Designing an Antibody Fv Against Acyl-CoA Thioester Hydrolase

The target is a bacterial acyl-CoA thioester hydrolase: MSVHRVRGVVAFHETDASGLYHYTNALKWAENAEHVLYRSVGLPVAGFPRRTVRASFERPLADGAEYVVELRVEALGNTSITYGWRILEAEHVAVSGAHTVVHLDDSGKPCRVPDVLRAVLRDLMDDPA

The starting Fv, with heavy (HC) and light (LC) chains each numbered sequentially: VH: QVQLQESGPGLVAPSQSLSITCTVSGFSLTRYDVNWVRQPPGKGLEWLGMIRSYGSTAYNSALKSRLSISKDNSKSQVFLKMNSLHTDDTARYYCARGTFGSLNYWGQGTTLTVSS VL: DIVLTQSPASLSASVGETVTITCRASGNIGFNLAWYQQKQGKSPQLLVYSADRLADGVPSRFSGSGSGTQYSLKINSLQPEDFGSYYCQHLSSYPYTFGGGTKLEIK

Here is the predicted structure of the unmutated complex.
């Protein structure tokens, strides 16, 4: 599988006074899609802080809009993962972005991405190692 | 390894219908999108349409009334059908694997000539 | 439909030169732009995806940039194998249209 897909619906509390989603929720939706992967292999979602984020907000999403988050792995390092993602409404891109996370141990130091997760992540790369 | 290969009739008369088969290997049609692109002799690339991994289709609006894309996941085949051919449909026809924001693997293409 | 306007339509350059090809979109496509190289008689090959991400196996002398409506493909220190045609494509919304192409010829 080259792309991980998670469906959602814009909640009213995710909108602002304009009736459109507040843009910061796109980042949360992308992170939630990432967390689905961690839960699928029995890992806690904690311990993967963001290092960098980029995003382009291309179309608005209104209260009740149905969306799909598409997430892939652009790079897999020893302690870091770079995800590329986009959020689609009716198969048209509304938001596109990427973020890099680092895996931390309990003391807050970078450590190796667990091998059980690496197997899932490699399946989400176009050119798996 | 990822491969796509187109096969089609080569020469077709005007007003007839075209059917081209894209046979893929090295990936599953349930996980990747497949796009169709054509290129008339000496001209640029024209996107024709696509079929998503989950079966939804989309078409170039200028050609939509004449195009149909379908697939057979178990045979690893994607089909392009075009009706009511005319000489302007003479081109090389490609299938290409769609992924996150690109067409990253292309077949070699098959040439269609529409001539009496 | 979003229209992609490539410029120049053709370009002559010598080995070792640096060239830039541009692609302008008629509407906001964000990062959803790819660049392809097509050598005479061959299939297109992906060079750049997501506007500025280099595809695997593509030499580092290639780079993409831009967002929104303005995009560039830059080729540093041209090599003999770089001559051919270049196309941009957007994948923001249907139809996924291509630019008109840029033919890069040896001077």

All structures and binding outcomes here are computed predictions, not measurements.

Q: HC Y32 rests against target S2, and HC Y105 has no steady contact. Does HC Y32F + HC Y105H give better predicted binding?

A: Yes, better, and this design becomes the baseline. HC F32 still meets target S2, and HC H105 packs against and hydrogen-bonds to target D127, though HC S56 loses its bond to target E91. Histidine may suit its acidic neighbor, but neither swap is tested alone.

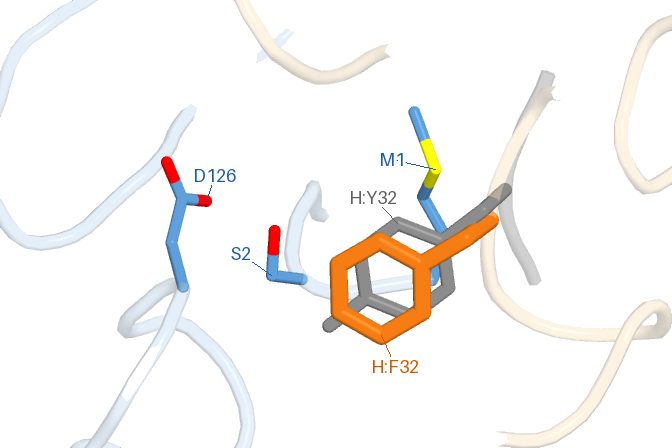
HC Y32F near target M1, S2 and D126, with the old side chain gray, the new one orange and target residues blue. These views use one predicted model apiece and draw its polar contacts as dashes; the text follows the consensus of the predictions, so the two can differ.

Q: HC R31 hydrogen-bonds to the backbone of target M1, S2 and D123, while LC F31 lies across target R54, A55 and S56. Is HC R31K + LC F31Y an improvement?

A: No, it is predicted to be a large step backward. Both swaps are conservative, yet no reliable pose emerges to explain the loss.

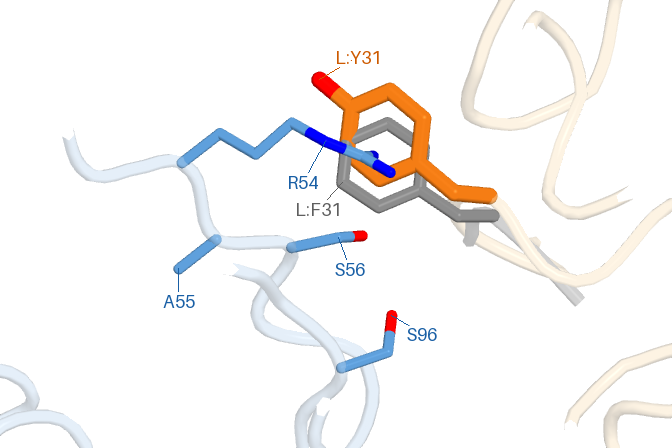
LC F31Y beside target R54, A55, S56 and S96.

Q: HC D33 has no stable partner, and LC S50 makes a backbone hydrogen bond with target R54. In your view, does HC D33G + LC S50G make the binder stick better?

A: No, modelled binding is far worse, and the pose is uncertain. Glycines may make these loops too flexible.

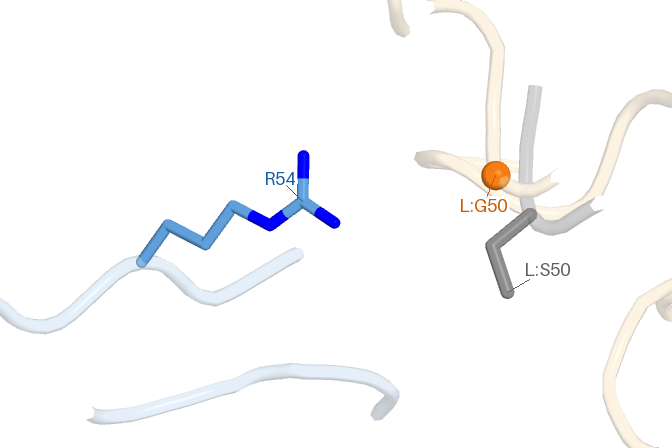
LC S50G beside target R54.

Q: HC T30 only grazes target M1. Is HC T30Q an upgrade?

A: No, it is a predicted sideways move, so the baseline stays. The glutamine finds no lasting contact, suggesting that this position contributes little.

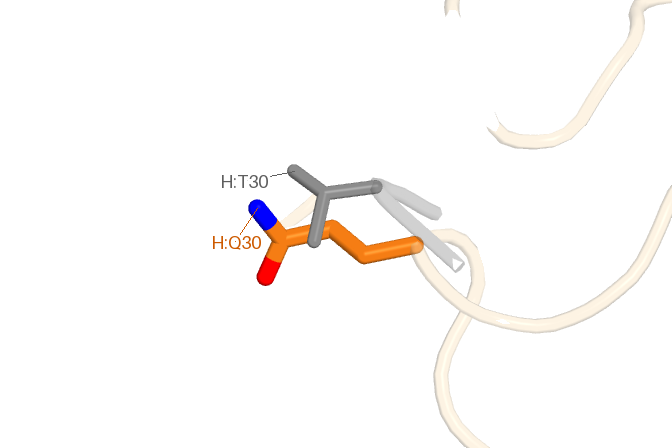
HC T30Q, with no target residue close enough to draw.

Q: HC R31 contacts target M1, S2 and D123, and LC N28 leans on target E58. Is HC R31G + LC N28D affinity-enhancing, affinity-reducing or neutral?

A: Affinity-reducing, by prediction. The pose changes, leaving HC G31 brushing target V93 and LC D28 without a steady partner. Losing the arginine could matter, as could placing an acid beside target E58.

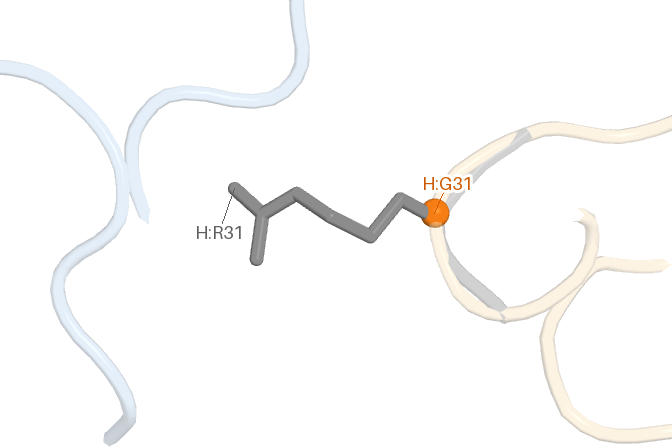
HC R31G, with the old binder laid onto the new pose and no target residue close enough to draw.

Q: LC Y49, a framework residue, lightly touches target R72. Does the binder bind better with LC Y49D?

A: Yes, predicted binding is better, and this becomes the baseline. LC D49 forms a salt bridge with target R72, which probably outweighs its closeness to acidic target D126. HC T99 gains a hydrogen bond to target R72, and LC R53 gains one to the backbone of target E74 while nearing the like charge of target R72. HC N104 loses its bond to target D126.

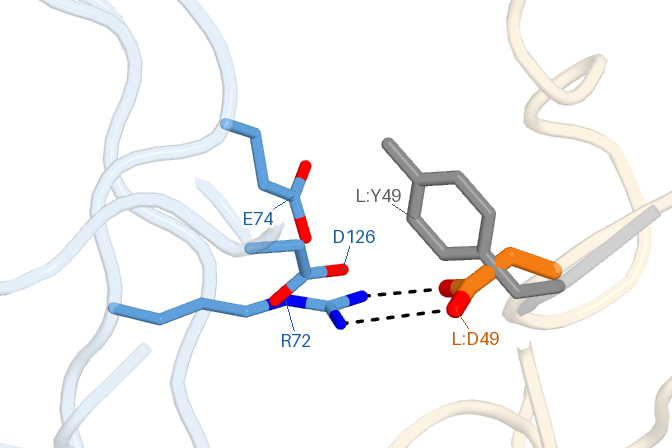
LC Y49D among target R72, E74 and D126.

Q: HC R31 now rests against target M1 and D123, while LC Y94 packs against and hydrogen-bonds to target E91. Is HC R31N + LC Y94W an improvement?

A: No, computed binding falls sharply, with no dependable pose. Asparagine lacks arginine's reach and tryptophan lacks tyrosine's hydroxyl, so either could be responsible.

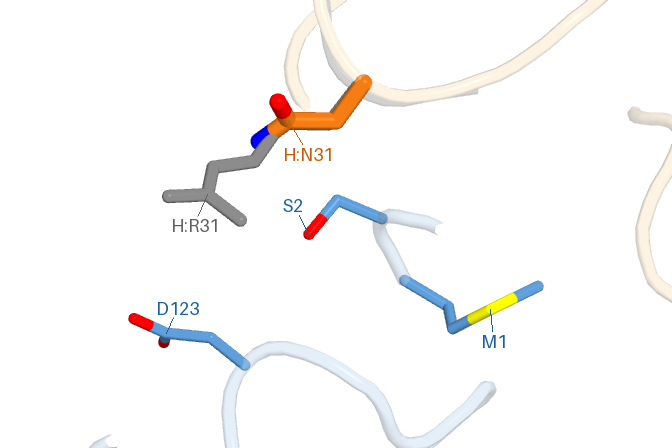
HC R31N laid onto the earlier design's pose, near target M1, S2 and D123.

Q: HC F32 skims target S2 and D126, and HC H105 packs against and hydrogen-bonds to target D127. Would you expect HC F32Y + HC H105Y to help the binder stick?

A: No, restoring the tyrosines worsens predicted binding. HC Y32 gains hydrogen bonds to the backbone of target M1 and S2, while HC Y105 keeps the bond to target D127 but not the packing. HC T99 no longer packs against target D126, and LC R53 loses its salt bridge to target E74. These losses may outweigh the added bonds.

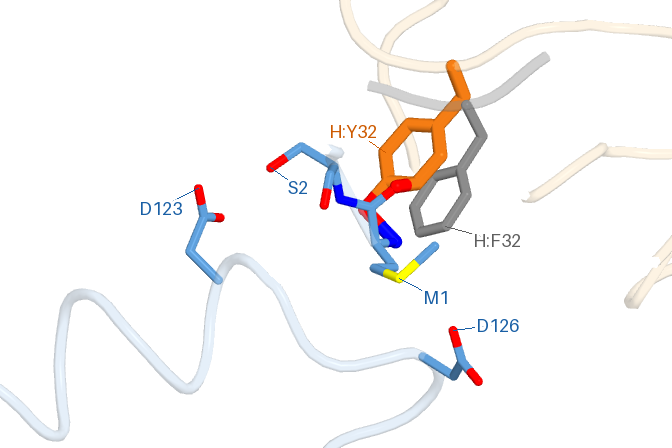
HC F32Y near target M1, S2, D123 and D126.

Q: HC G101, in CDR-H3, just reaches target R72. Is HC G101D an upgrade?

A: No, it is a large predicted downgrade, with no trustworthy pose. An acid near arginine looks attractive, but this spot may need glycine's small size or backbone freedom.

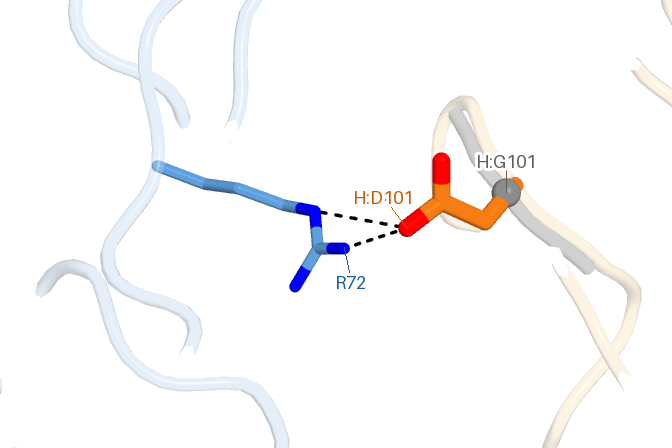
HC G101D beside target R72.

Q: LC I29 grazes target E58, and LC D49 pairs with target R72. How would you classify the effect of LC I29G + LC D49E on predicted affinity?

A: Affinity-reducing, in the model. LC E49 keeps the salt bridge and LC G29 still grazes target E58, but LC S50 loses a hydrogen bond to target R72. The longer acid may disturb that arrangement, or glycine may loosen CDR-L1.

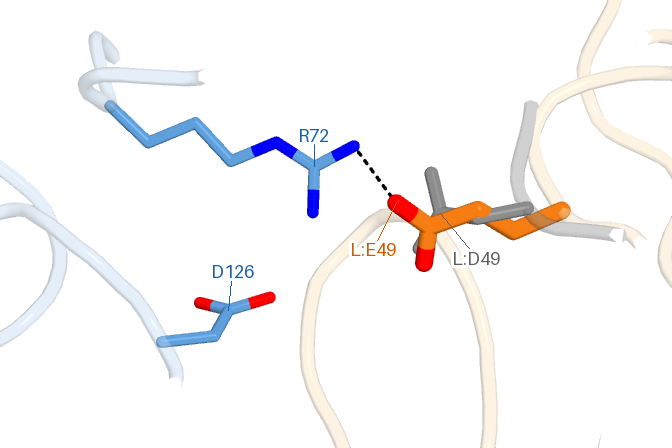
LC D49E near target R72 and D126.

Q: HC R52 forms salt bridges with target E70 and E91 but sits near positive target R5 and R86. Is binding better with HC R52S?

A: No, it is predicted to be about the same, and the baseline stays. Serine makes no steady contact, and LC Y94 loses its bond to target E91. The arginine's attractions and repulsions may roughly cancel.

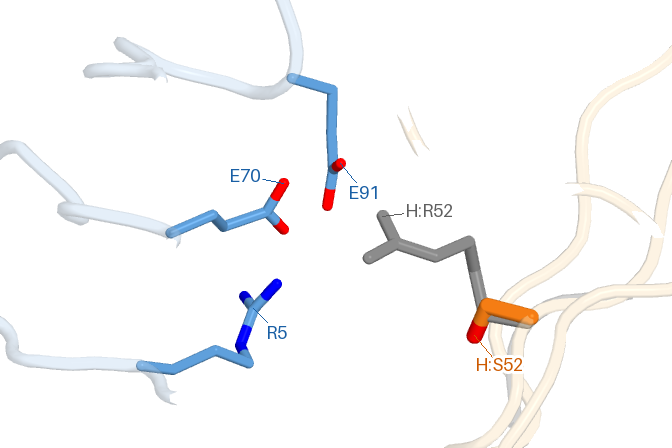
HC R52S near target R5, E70 and E91.

Q: LC S50 hydrogen-bonds to target R72, and LC S92 pairs backbone to backbone with target V93. Is LC S50G + LC S92R an improvement?

A: No, the prediction is far worse, and the binder cannot be placed reliably. Glycine removes a hydroxyl near target R72, while arginine may crowd the backbone pairing.

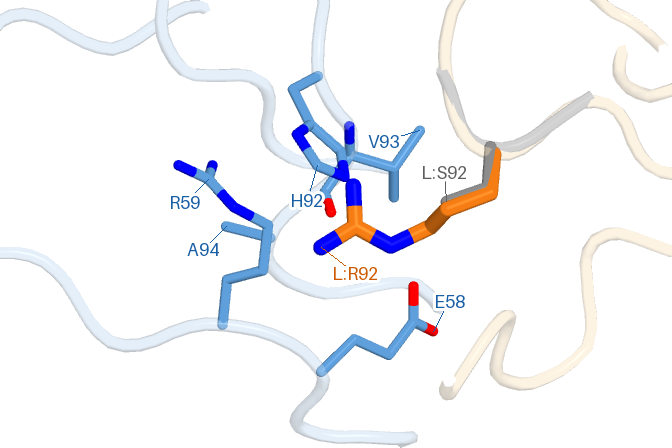
LC S92R laid onto the earlier design's pose, near target E58, H92 and V93.

Q: HC R97 bonds to the backbone of target D126 and forms a salt bridge with target D127. HC F100 nestles against target V3, R72, G84, W85 and R86. Do you think HC R97P + HC F100S makes the binder stick better?

A: No, modelled binding is much worse, without a settled pose. Losing the charge, losing the aromatic ring or bending CDR-H3 with proline could each contribute.

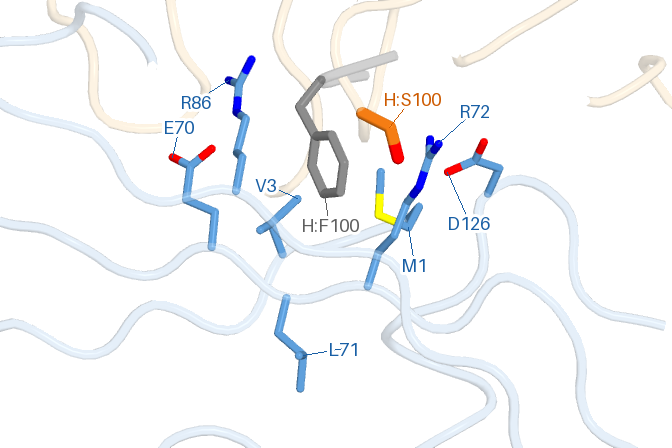
HC F100S laid onto the earlier design's pose, near target V3, E70, R72 and R86.

Q: HC R52 bridges to target E70 and E91, and LC G30 brushes target S56 and E58. Is HC R52H + LC G30N an upgrade?

A: No, it is a steep predicted downgrade, and the pose is unresolved. Since serine is tolerated at HC position 52, suspicion falls on replacing the glycine, though histidine could bring its own problem.

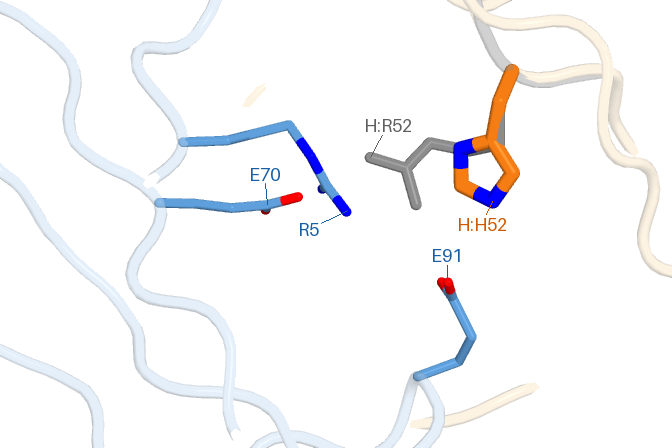
HC R52H laid onto the earlier design's pose, near target R5, E70 and E91.

Q: LC R53 holds target E74 through a salt bridge and a bond to its backbone, and LC S93 sits against target H92. Is LC R53T + LC S93Y affinity-enhancing, affinity-reducing or neutral?

A: It is predicted to be strongly affinity-reducing, with no convincing pose. Threonine cannot make that salt bridge, and tyrosine may be too bulky beside target H92.

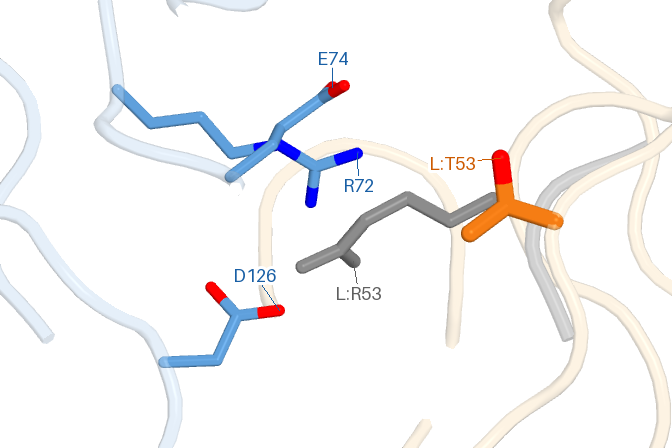
LC R53T laid onto the earlier design's pose, near target R72, E74 and D126.

The best design carries HC Y32F + HC Y105H + LC Y49D. Its interface is confidently modelled, and it is predicted to bind far better than the start.

Its sequence: VH: QVQLQESGPGLVAPSQSLSITCTVSGFSLTRFDVNWVRQPPGKGLEWLGMIRSYGSTAYNSALKSRLSISKDNSKSQVFLKMNSLHTDDTARYYCARGTFGSLNHWGQGTTLTVSS VL: DIVLTQSPASLSASVGETVTITCRASGNIGFNLAWYQQKQGKSPQLLVDSADRLADGVPSRFSGSGSGTQYSLKINSLQPEDFGSYYCQHLSSYPYTFGGGTKLEIK

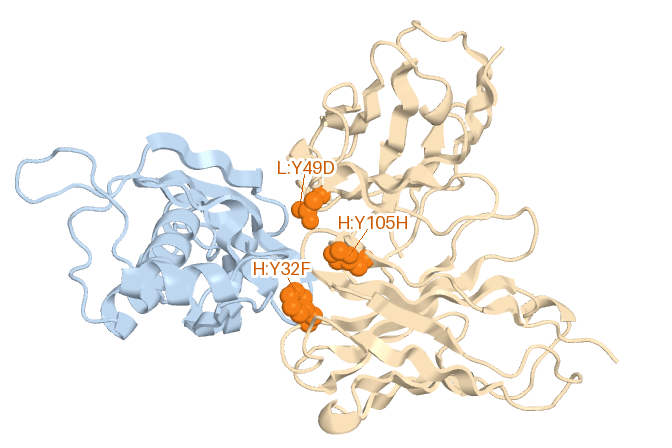
The final complex, with the target pale blue, the binder pale orange and side chains that differ from the start as orange spheres.

The predictions favor matching this target's charges locally. The clearest gain is aspartate at LC position 49 facing target R72, supported by hydrogen bonds from LC S50 and HC T99. Nearby, LC R53 pairs with target E74 and LC D52 with target R54. Target D127 takes HC R97 and HC H105, and the combination of HC F32 and HC H105 is preferred to tyrosines.

Aromatic residues supply much of the modelled packing: HC F100 against target R72 and G84 through R86, LC F31 across target R54 through S56, and LC Y94 at target E91. Every design replacing HC R31 fares worse, although always alongside another swap, whereas HC T30Q and HC R52S make little difference.

The predictions argue against aspartate at HC position 101. More tentatively, because those swaps come in pairs, they also favor keeping LC G30, LC S92 and LC S93 small and avoiding new glycines or proline in the binding loops.